The target is a ricin-type beta-trefoil lectin domain protein from Gammaproteobacteria.

Target sequence: MIVLRSESSQCLKADKAVAGAKTFVAACDLDQALQRWLLQNSQIQLENTQLCLSVNEISDGQPAVLSNCQKSPKQRWIYRNHSFIVGELALDFTDFPDPIAVFEYHGRANQRWEPLSQLKKLVT

Starting nanobody, numbered sequentially along its chain: QVQLQESGGGLVQAGGSLRLSCAASGTIDYIKIMGWYRQAPGKERELVAGISRSGYAHYADSVKGRFTISRDNAKNTVYLQMNSLKPEDTAVYYCAVNVPDGSSPRGIFTYWGQGTQVTVSS

The predicted pose of the binder on its target:
Amino acid sequence: MIVLRSESSQCLKADKAVAGAKTFVAACDLDQALQRWLLQNSQIQLENTQLCLSVNEISDGQPAVLSNCQKSPKQRWIYRNHSFIVGELALDFTDFPDPIAVFEYHGRANQRWEPLSQLKKLVT
Amino acid sequence: QVQLQESGGGLVQAGGSLRLSCAASGTIDYIKIMGWYRQAPGKERELVAGISRSGYAHYADSVKGRFTISRDNAKNTVYLQMNSLKPEDTAVYYCAVNVPDGSSPRGIFTYWGQGTQVTVSS
């Protein structure tokens, strides 16, 4: 699980286990497969799939989506200061609009995530 | 503090067009998202459209293909071009801007305009 710090009890969740699916936050549920993430090889992989958290472009406002896991800067995440960084942009929860997207890093609570259990630290 | 000034609402016949504008002013460091919500009488406020600083736009399904959101970052102004208007589009339209806010428990804050009435007659 990847817990959002600005909204305790809210976890990162994929909409569906398919390429192109968007992400959002939902009540944390360890039994929900769409909330189980494997953090390895600088990738955030949906557990038991070959789908990785990605952006279609590394630009402000782009949604965080699933795509086939591959070696690409668009799915290369660094965990630093409680934030997930792709390029120079941070994974960001904004009430506006839904879904989860990437924005300029600032490190405030809506960009702070806590991965739980079996987390391997991403390259800083 | 951020102040929002909306304009461009009014009465229009079905099939017509309107262009809404909203200028943000005050102490502004960085605006992440600018956008529009609407609320019809007896209904909940709903998102119409939002746009990032880079120009990535999101639309409600009910307006997709008819409405176009745009943003001028130099003027801190967001626009909503509304074409092919229907009576169902009748609502108060609210400008909203989303900023990072270290004093908010959520780390983000939304400023709201006072709203502008759009009425689409049959």

All structures and effects described here are computed, and none is measured by experiment.

## Round 1: R106L

With the starting nanobody as the reference, what does R106L in CDR3 do?

Prediction: It is computed to be unfavorable. The binder's R106 forms salt bridges with target E7 and D95 and a backbone hydrogen bond with N110. Leucine cannot pair with those acids, which may be why this variant finds no reliable pose.

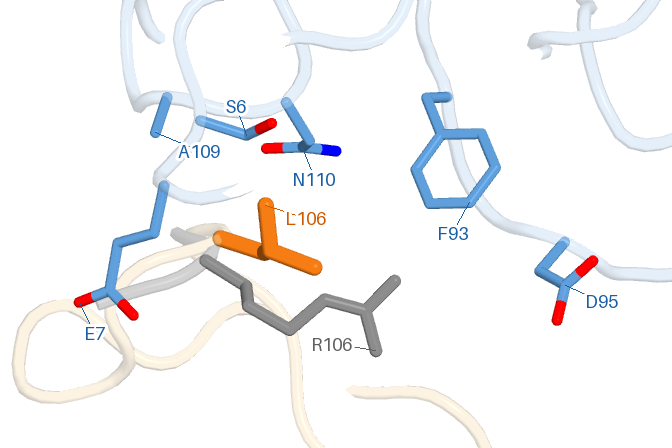
R106L beside target E7, D95 and N110, with the old side chain gray, the new one orange and target residues blue. Each close-up shows one of several predicted models, with close polar atoms joined by dashes; the discussion ignores those that don't recur across predictions.

## Round 2: G35V/S52N

How does G35V/S52N, spanning CDR1 and CDR2, fare?

Prediction: The pair comes out behind, with no dependable placement. The binder's G35 only grazes target F96, while its S52 hydrogen-bonds to the backbone of target D60. Both replacements add bulk, but their effects cannot be separated here.

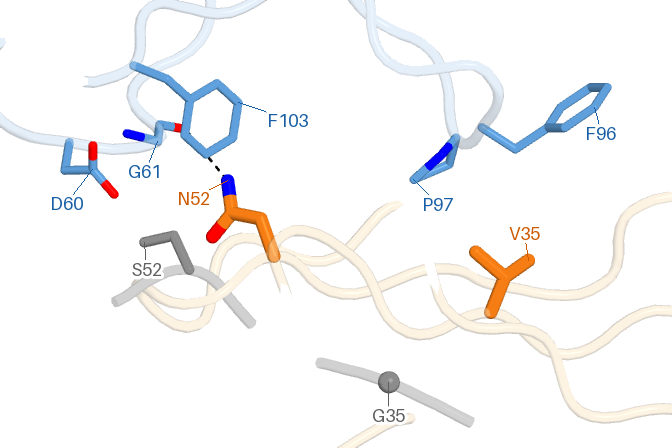
S52N and G35V with target D60, G61, F96 and F103.

## Round 3: Y30G/S54T/Y56G

What follows from Y30G in CDR1 with S54T/Y56G in CDR2?

Prediction: The set is computed to be unfavorable. In the reference, binder Y30 and S54 hydrogen-bond to target D60, and binder Y56 lies against target G61, Q62 and P63. Removing both aromatic rings plausibly strips away support, though the uncertain pose singles out no substitution.

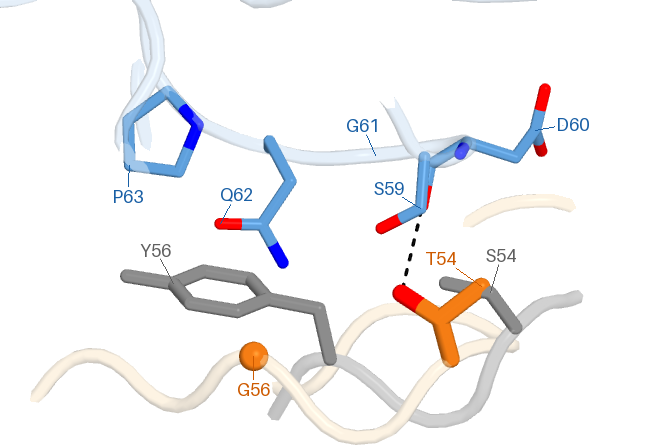
Y56G and S54T along target D60, G61, Q62 and P63.

## Round 4: I33V/S103D/R106G

Where does I33V/S103D/R106G land?

Prediction: It lands behind the reference and is not placed reliably. Valine shortens the binder's I33, which rests on target F96, P97 and F103, and glycine removes the salt bridges of its R106. Binder S103 has no lasting contact. Reduced packing and a more negative CDR3 could both contribute.

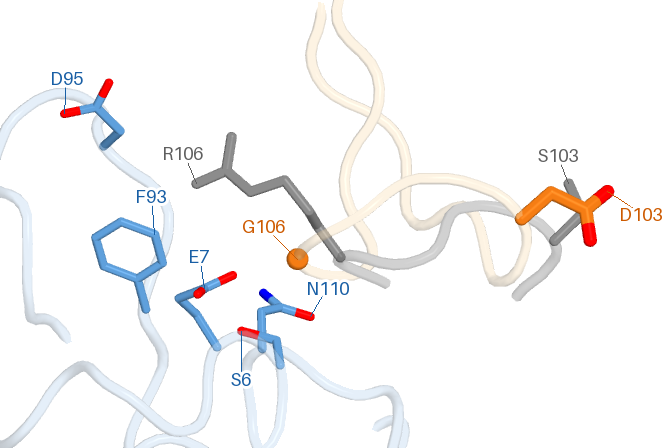
R106G and S103D, shown with target E7, D95 and N110.

## Round 5: S52N

What about S52N alone?

Prediction: It is computed to be unfavorable, again without a settled pose. Asparagine reaches farther than serine and may not reproduce the bond to the target's D60 backbone in this setting. The setback in round 2 therefore need not come from G35V.

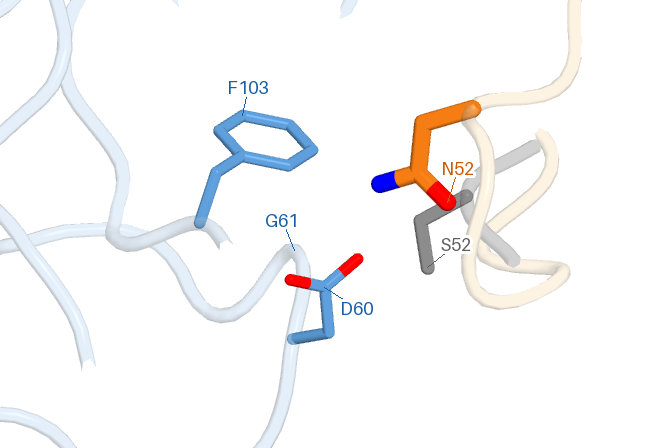
S52N next to target D60, G61 and F103.

## Round 6: G35V/S54G/Y56R

How does G35V/S54G/Y56R compare?

Prediction: This variant comes out behind, its position on the target unresolved. The binder loses the S54 hydroxyl near target D60, trades the Y56 ring on target G61 to P63 for a flexible cation, and gains bulk near target F96. Any of these could be responsible.

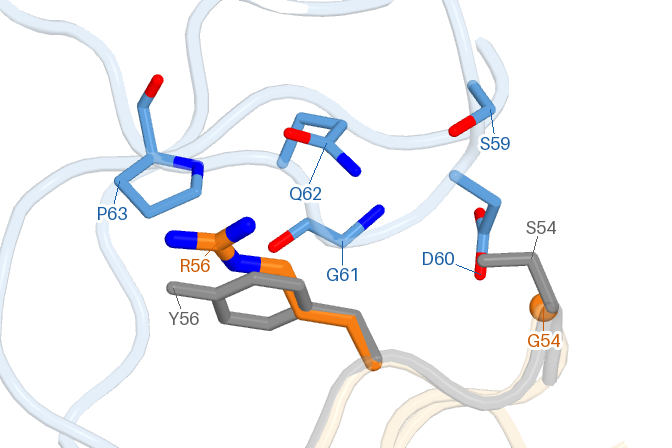
Y56R and S54G laid onto the earlier design's pose, by target D60 to P63.

## Round 7: K32N/S54G/R106L

What happens with K32N/S54G/R106L, one substitution in each CDR?

Prediction: The combination is computed to be favorable and becomes the reference. The pose shifts. Binder position 32 exchanges a salt bridge with target D92 for a hydrogen bond to T94, and G54 merely brushes target D60 and E104. L106 gives up arginine's salt bridges and settles against target L4, F93, A109 and N110, a partly hydrophobic patch suited to leucine. Binder D29 also gains a salt bridge with target R108.

Since R106L alone falls behind, its value seems to depend on its companions, and the credit goes to the set.

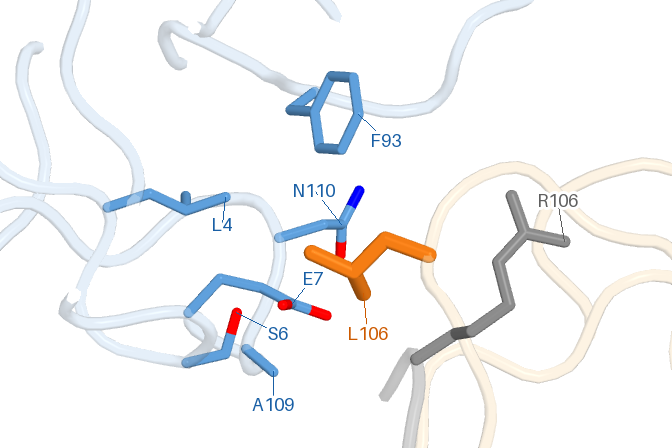
R106L with target L4, F93, A109 and N110, the old binder laid onto the new pose.

## Round 8: I33A

What is the effect of I33A in CDR1?

Prediction: It comes out far ahead and is carried forward. The binder's I33 touches target T94 and F96, whereas A33 touches only F96. The pose shifts again: binder N32 gains a hydrogen bond to target D92 and contact with F103, and framework Y37 regains target F96. Although some contacts are lost, including those of binder S52 and Y56 with target D60, the smaller side chain appears to let its neighbors seat better.

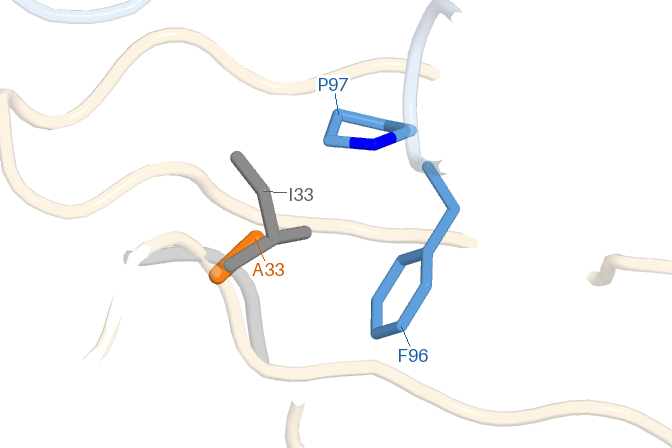
I33A by target F96 and P97, the old binder laid onto the new pose.

## Round 9: Y56L

How does the design respond to Y56L in CDR2?

Prediction: The substitution is computed to be unfavorable. Binder Y56 covers target G61, P63 and P97 and hydrogen-bonds to D98. Leucine reaches only G61 and Q62, and the bond from binder H58 to target D98 also disappears. Tyrosine's broad ring and hydroxyl seem to matter more than the backbone bonds CDR3 gains with target R5.

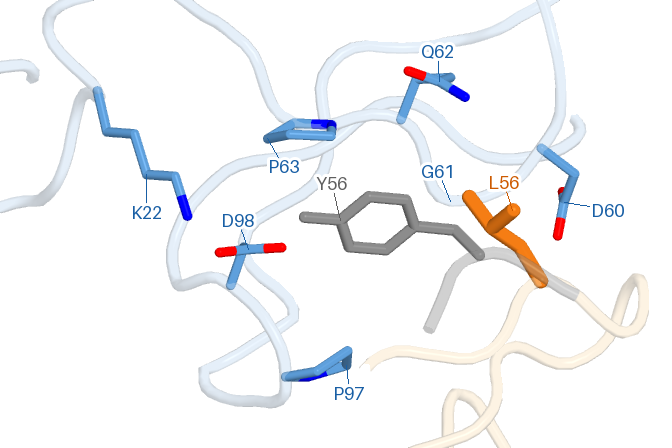
Y56L among target G61, Q62, P63, P97 and D98.

## Round 10: N32K

What does N32K, a return to the starting residue, bring?

Prediction: It comes out behind. Lysine restores the salt bridge with target D92, replacing asparagine's hydrogen bonds to D92 and T94. Meanwhile binder D29 loses target R108, and binder N98 loses its bonds to the target backbone at T94 and F96. The shorter amide apparently fits the surrounding network better.

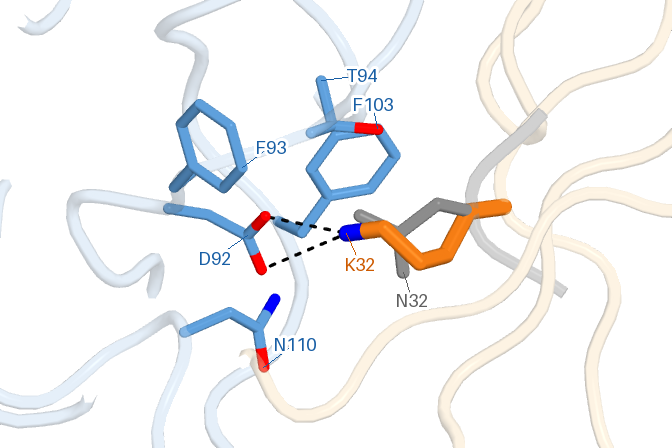
N32K facing target D92, T94 and F103.

## Round 11: S52G/S103P/I108M

How do S52G/S103P/I108M perform together?

Prediction: They are computed to be strongly unfavorable. Binder M108 extends isoleucine's contact with target F93 and T94 to D95 and N110, and position 103 still makes no steady contact. However, G52 nearly loses target F103, and binder Y56 and H58 lose their bonds to target D98. A loosened CDR2 is one possible cause, though no substitution is isolated.

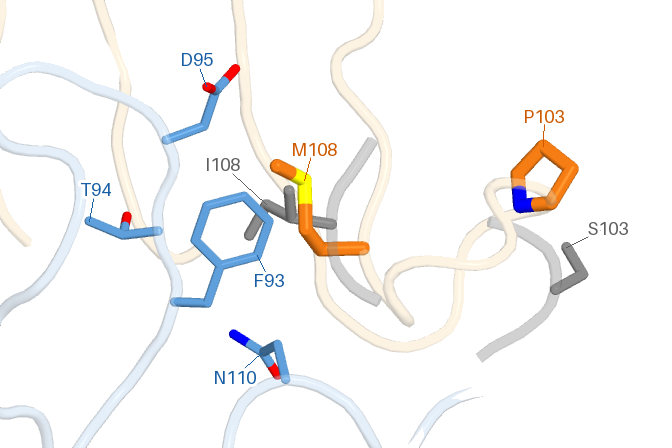
I108M and S103P, with target F93, T94, D95 and N110.

## Round 12: M34Y/G107Y/I108H

What comes of M34Y in CDR1 with G107Y/I108H in CDR3?

Prediction: The variant falls far behind and has no trustworthy pose. Binder M34 just reaches target F96, G107 skims target S6, A109 and N110, and I108 rests on target F93 and T94. The added tyrosines may crowd the interface, and histidine may suit F93 less than isoleucine does.

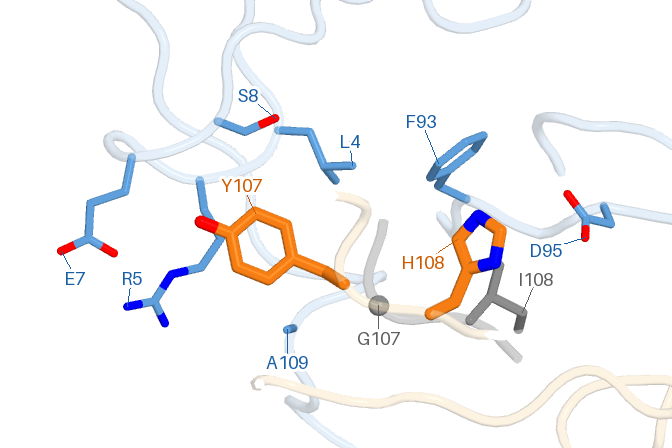
G107Y and I108H near target L4, F93 and A109.

## Round 13: G54K

What does G54K do beside the target's acidic D60 and E104?

Prediction: It is computed to be strongly unfavorable. Where glycine hardly meets D60, lysine lies against it and forms a salt bridge with E104. Yet binder N32 loses target D92 and F103, and binder Y56 loses target P63. The new charge pair seems to draw the binder away from a better arrangement.

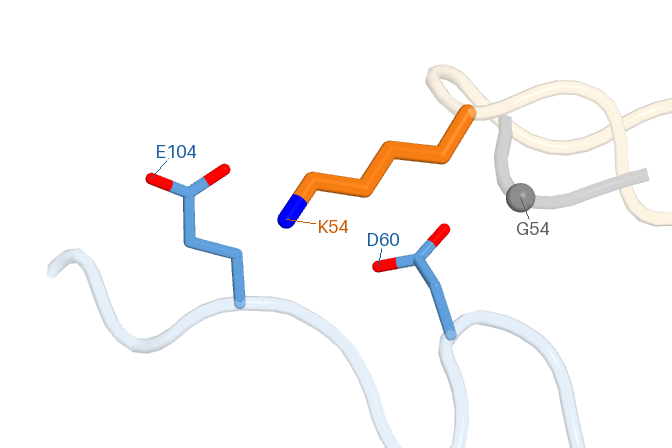
G54K with target D60 and E104.

## Round 14: A57T/H58N

How does A57T/H58N in CDR2 turn out?

Prediction: The pair comes out ahead and becomes the reference. Binder N58 keeps histidine's hydrogen bond to target D98 and adds one to the P97 backbone, and binder S52 now also touches target P97. Position 57 has no steady contact either way, so the amide at 58 is the likelier contributor, though it is not tested alone.

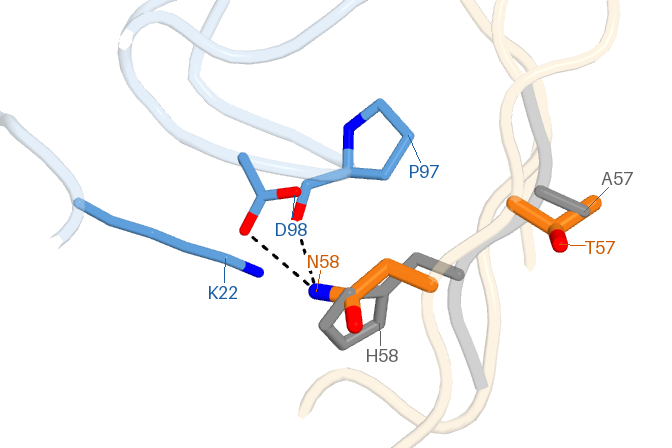
H58N and A57T, shown with target K22, P97 and D98.

## Round 15: Y30H/G50D/G54D

What is the result of Y30H/G50D/G54D?

Prediction: The set is computed to be strongly unfavorable, and no pose is secure. Binder Y30 leans on target H106, while G50 and G54 lightly touch target P97 and D60, respectively. The aspartates could crowd P97 or repel D60, but the smaller ring at position 30 may also contribute.

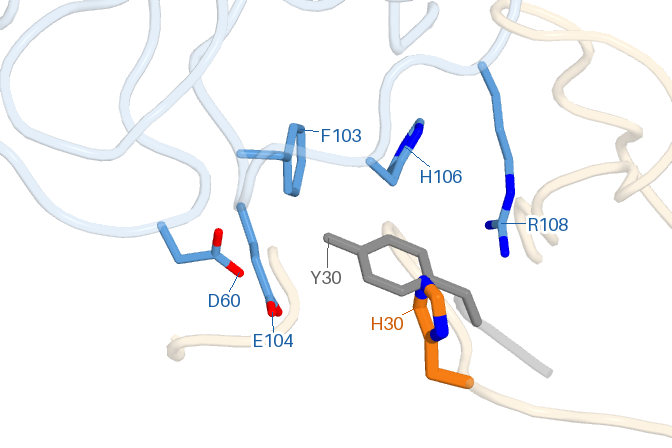
Y30H laid onto the earlier design's pose, near target E104, H106 and R108.

## Round 16: S52N

What does S52N do on the present reference?

Prediction: It comes out ahead and is kept. Binder S52 now lies against target G61, P97 and F103. Asparagine retains those contacts and adds a hydrogen bond to the G61 backbone. CDR3 gains contacts with target R5 and N110, although binder N58 and N98 lose bonds to the target backbone at P97 and F96. The contrast with round 5 suggests that the shifted pose gives the amide a suitable partner.

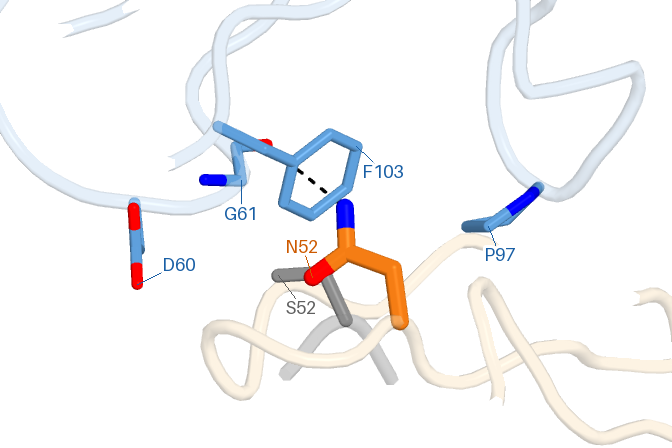
S52N amid target G61, P97 and F103.

## Round 17: N52R/G54K/G107M

Where does N52R/G54K/G107M leave the design?

Prediction: It falls far behind, with no convincing pose. Arginine replaces the binder's amide bonded to target G61, and long side chains replace its glycines near target D60 and N110. Crowding is plausible, and G54K alone is already computed to be strongly unfavorable.

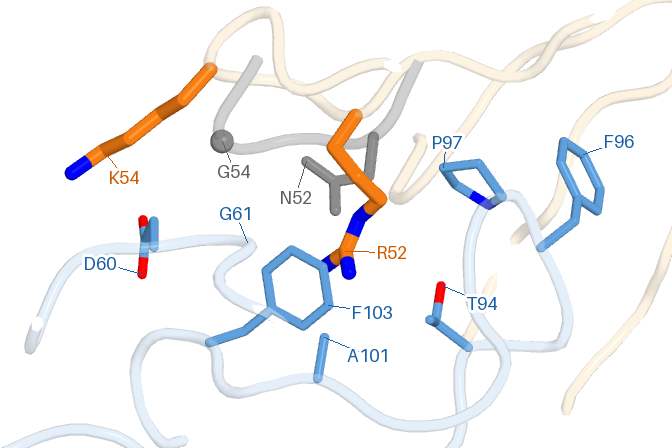
N52R and G54K laid onto the earlier design's pose, near target D60, G61, P97 and F103.

## The resulting design

The best design is that of round 16, carrying K32N/I33A/S52N/S54G/A57T/H58N/R106L. It comes out far ahead of the start in the prediction, with a confidently modelled interface.

Final sequence: QVQLQESGGGLVQAGGSLRLSCAASGTIDYINAMGWYRQAPGKERELVAGINRGGYTNYADSVKGRFTISRDNAKNTVYLQMNSLKPEDTAVYYCAVNVPDGSSPLGIFTYWGQGTQVTVSS

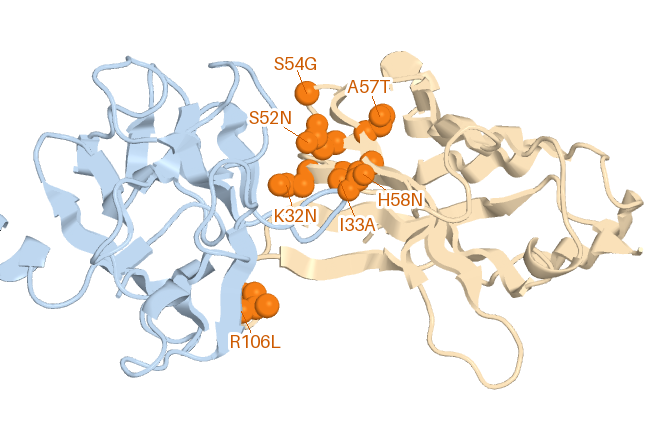
The whole final complex, with the target pale blue, the binder pale orange and side chains that differ from the start as orange spheres.

## What this target wants

The predictions favor a close fit around target F96, supplied by a small binder residue at 33 together with Y37, L47, A96 and N98. Around it they favor short amides: binder N32 for target D92 and T94, N52 for the target's G61 backbone, and N58 for target D98. Binder position 56 is better as tyrosine than leucine, covering target P63 and D98.

In CDR3, the favored design places hydrophobic L106 and I108 against target F93, while the backbone of G102 and S104 bonds to target R5. Binder D29, Y30 and P100 engage target R108.

The predictions disfavor lysine at binder positions 32 and 54, despite the salt bridges it makes. They also disfavor bulkier residues in place of G35, G50 and G107, though these are tested only in combinations. Context matters throughout: S52N and R106L each come out behind on the starting nanobody, yet both belong to the design the predictions favor most.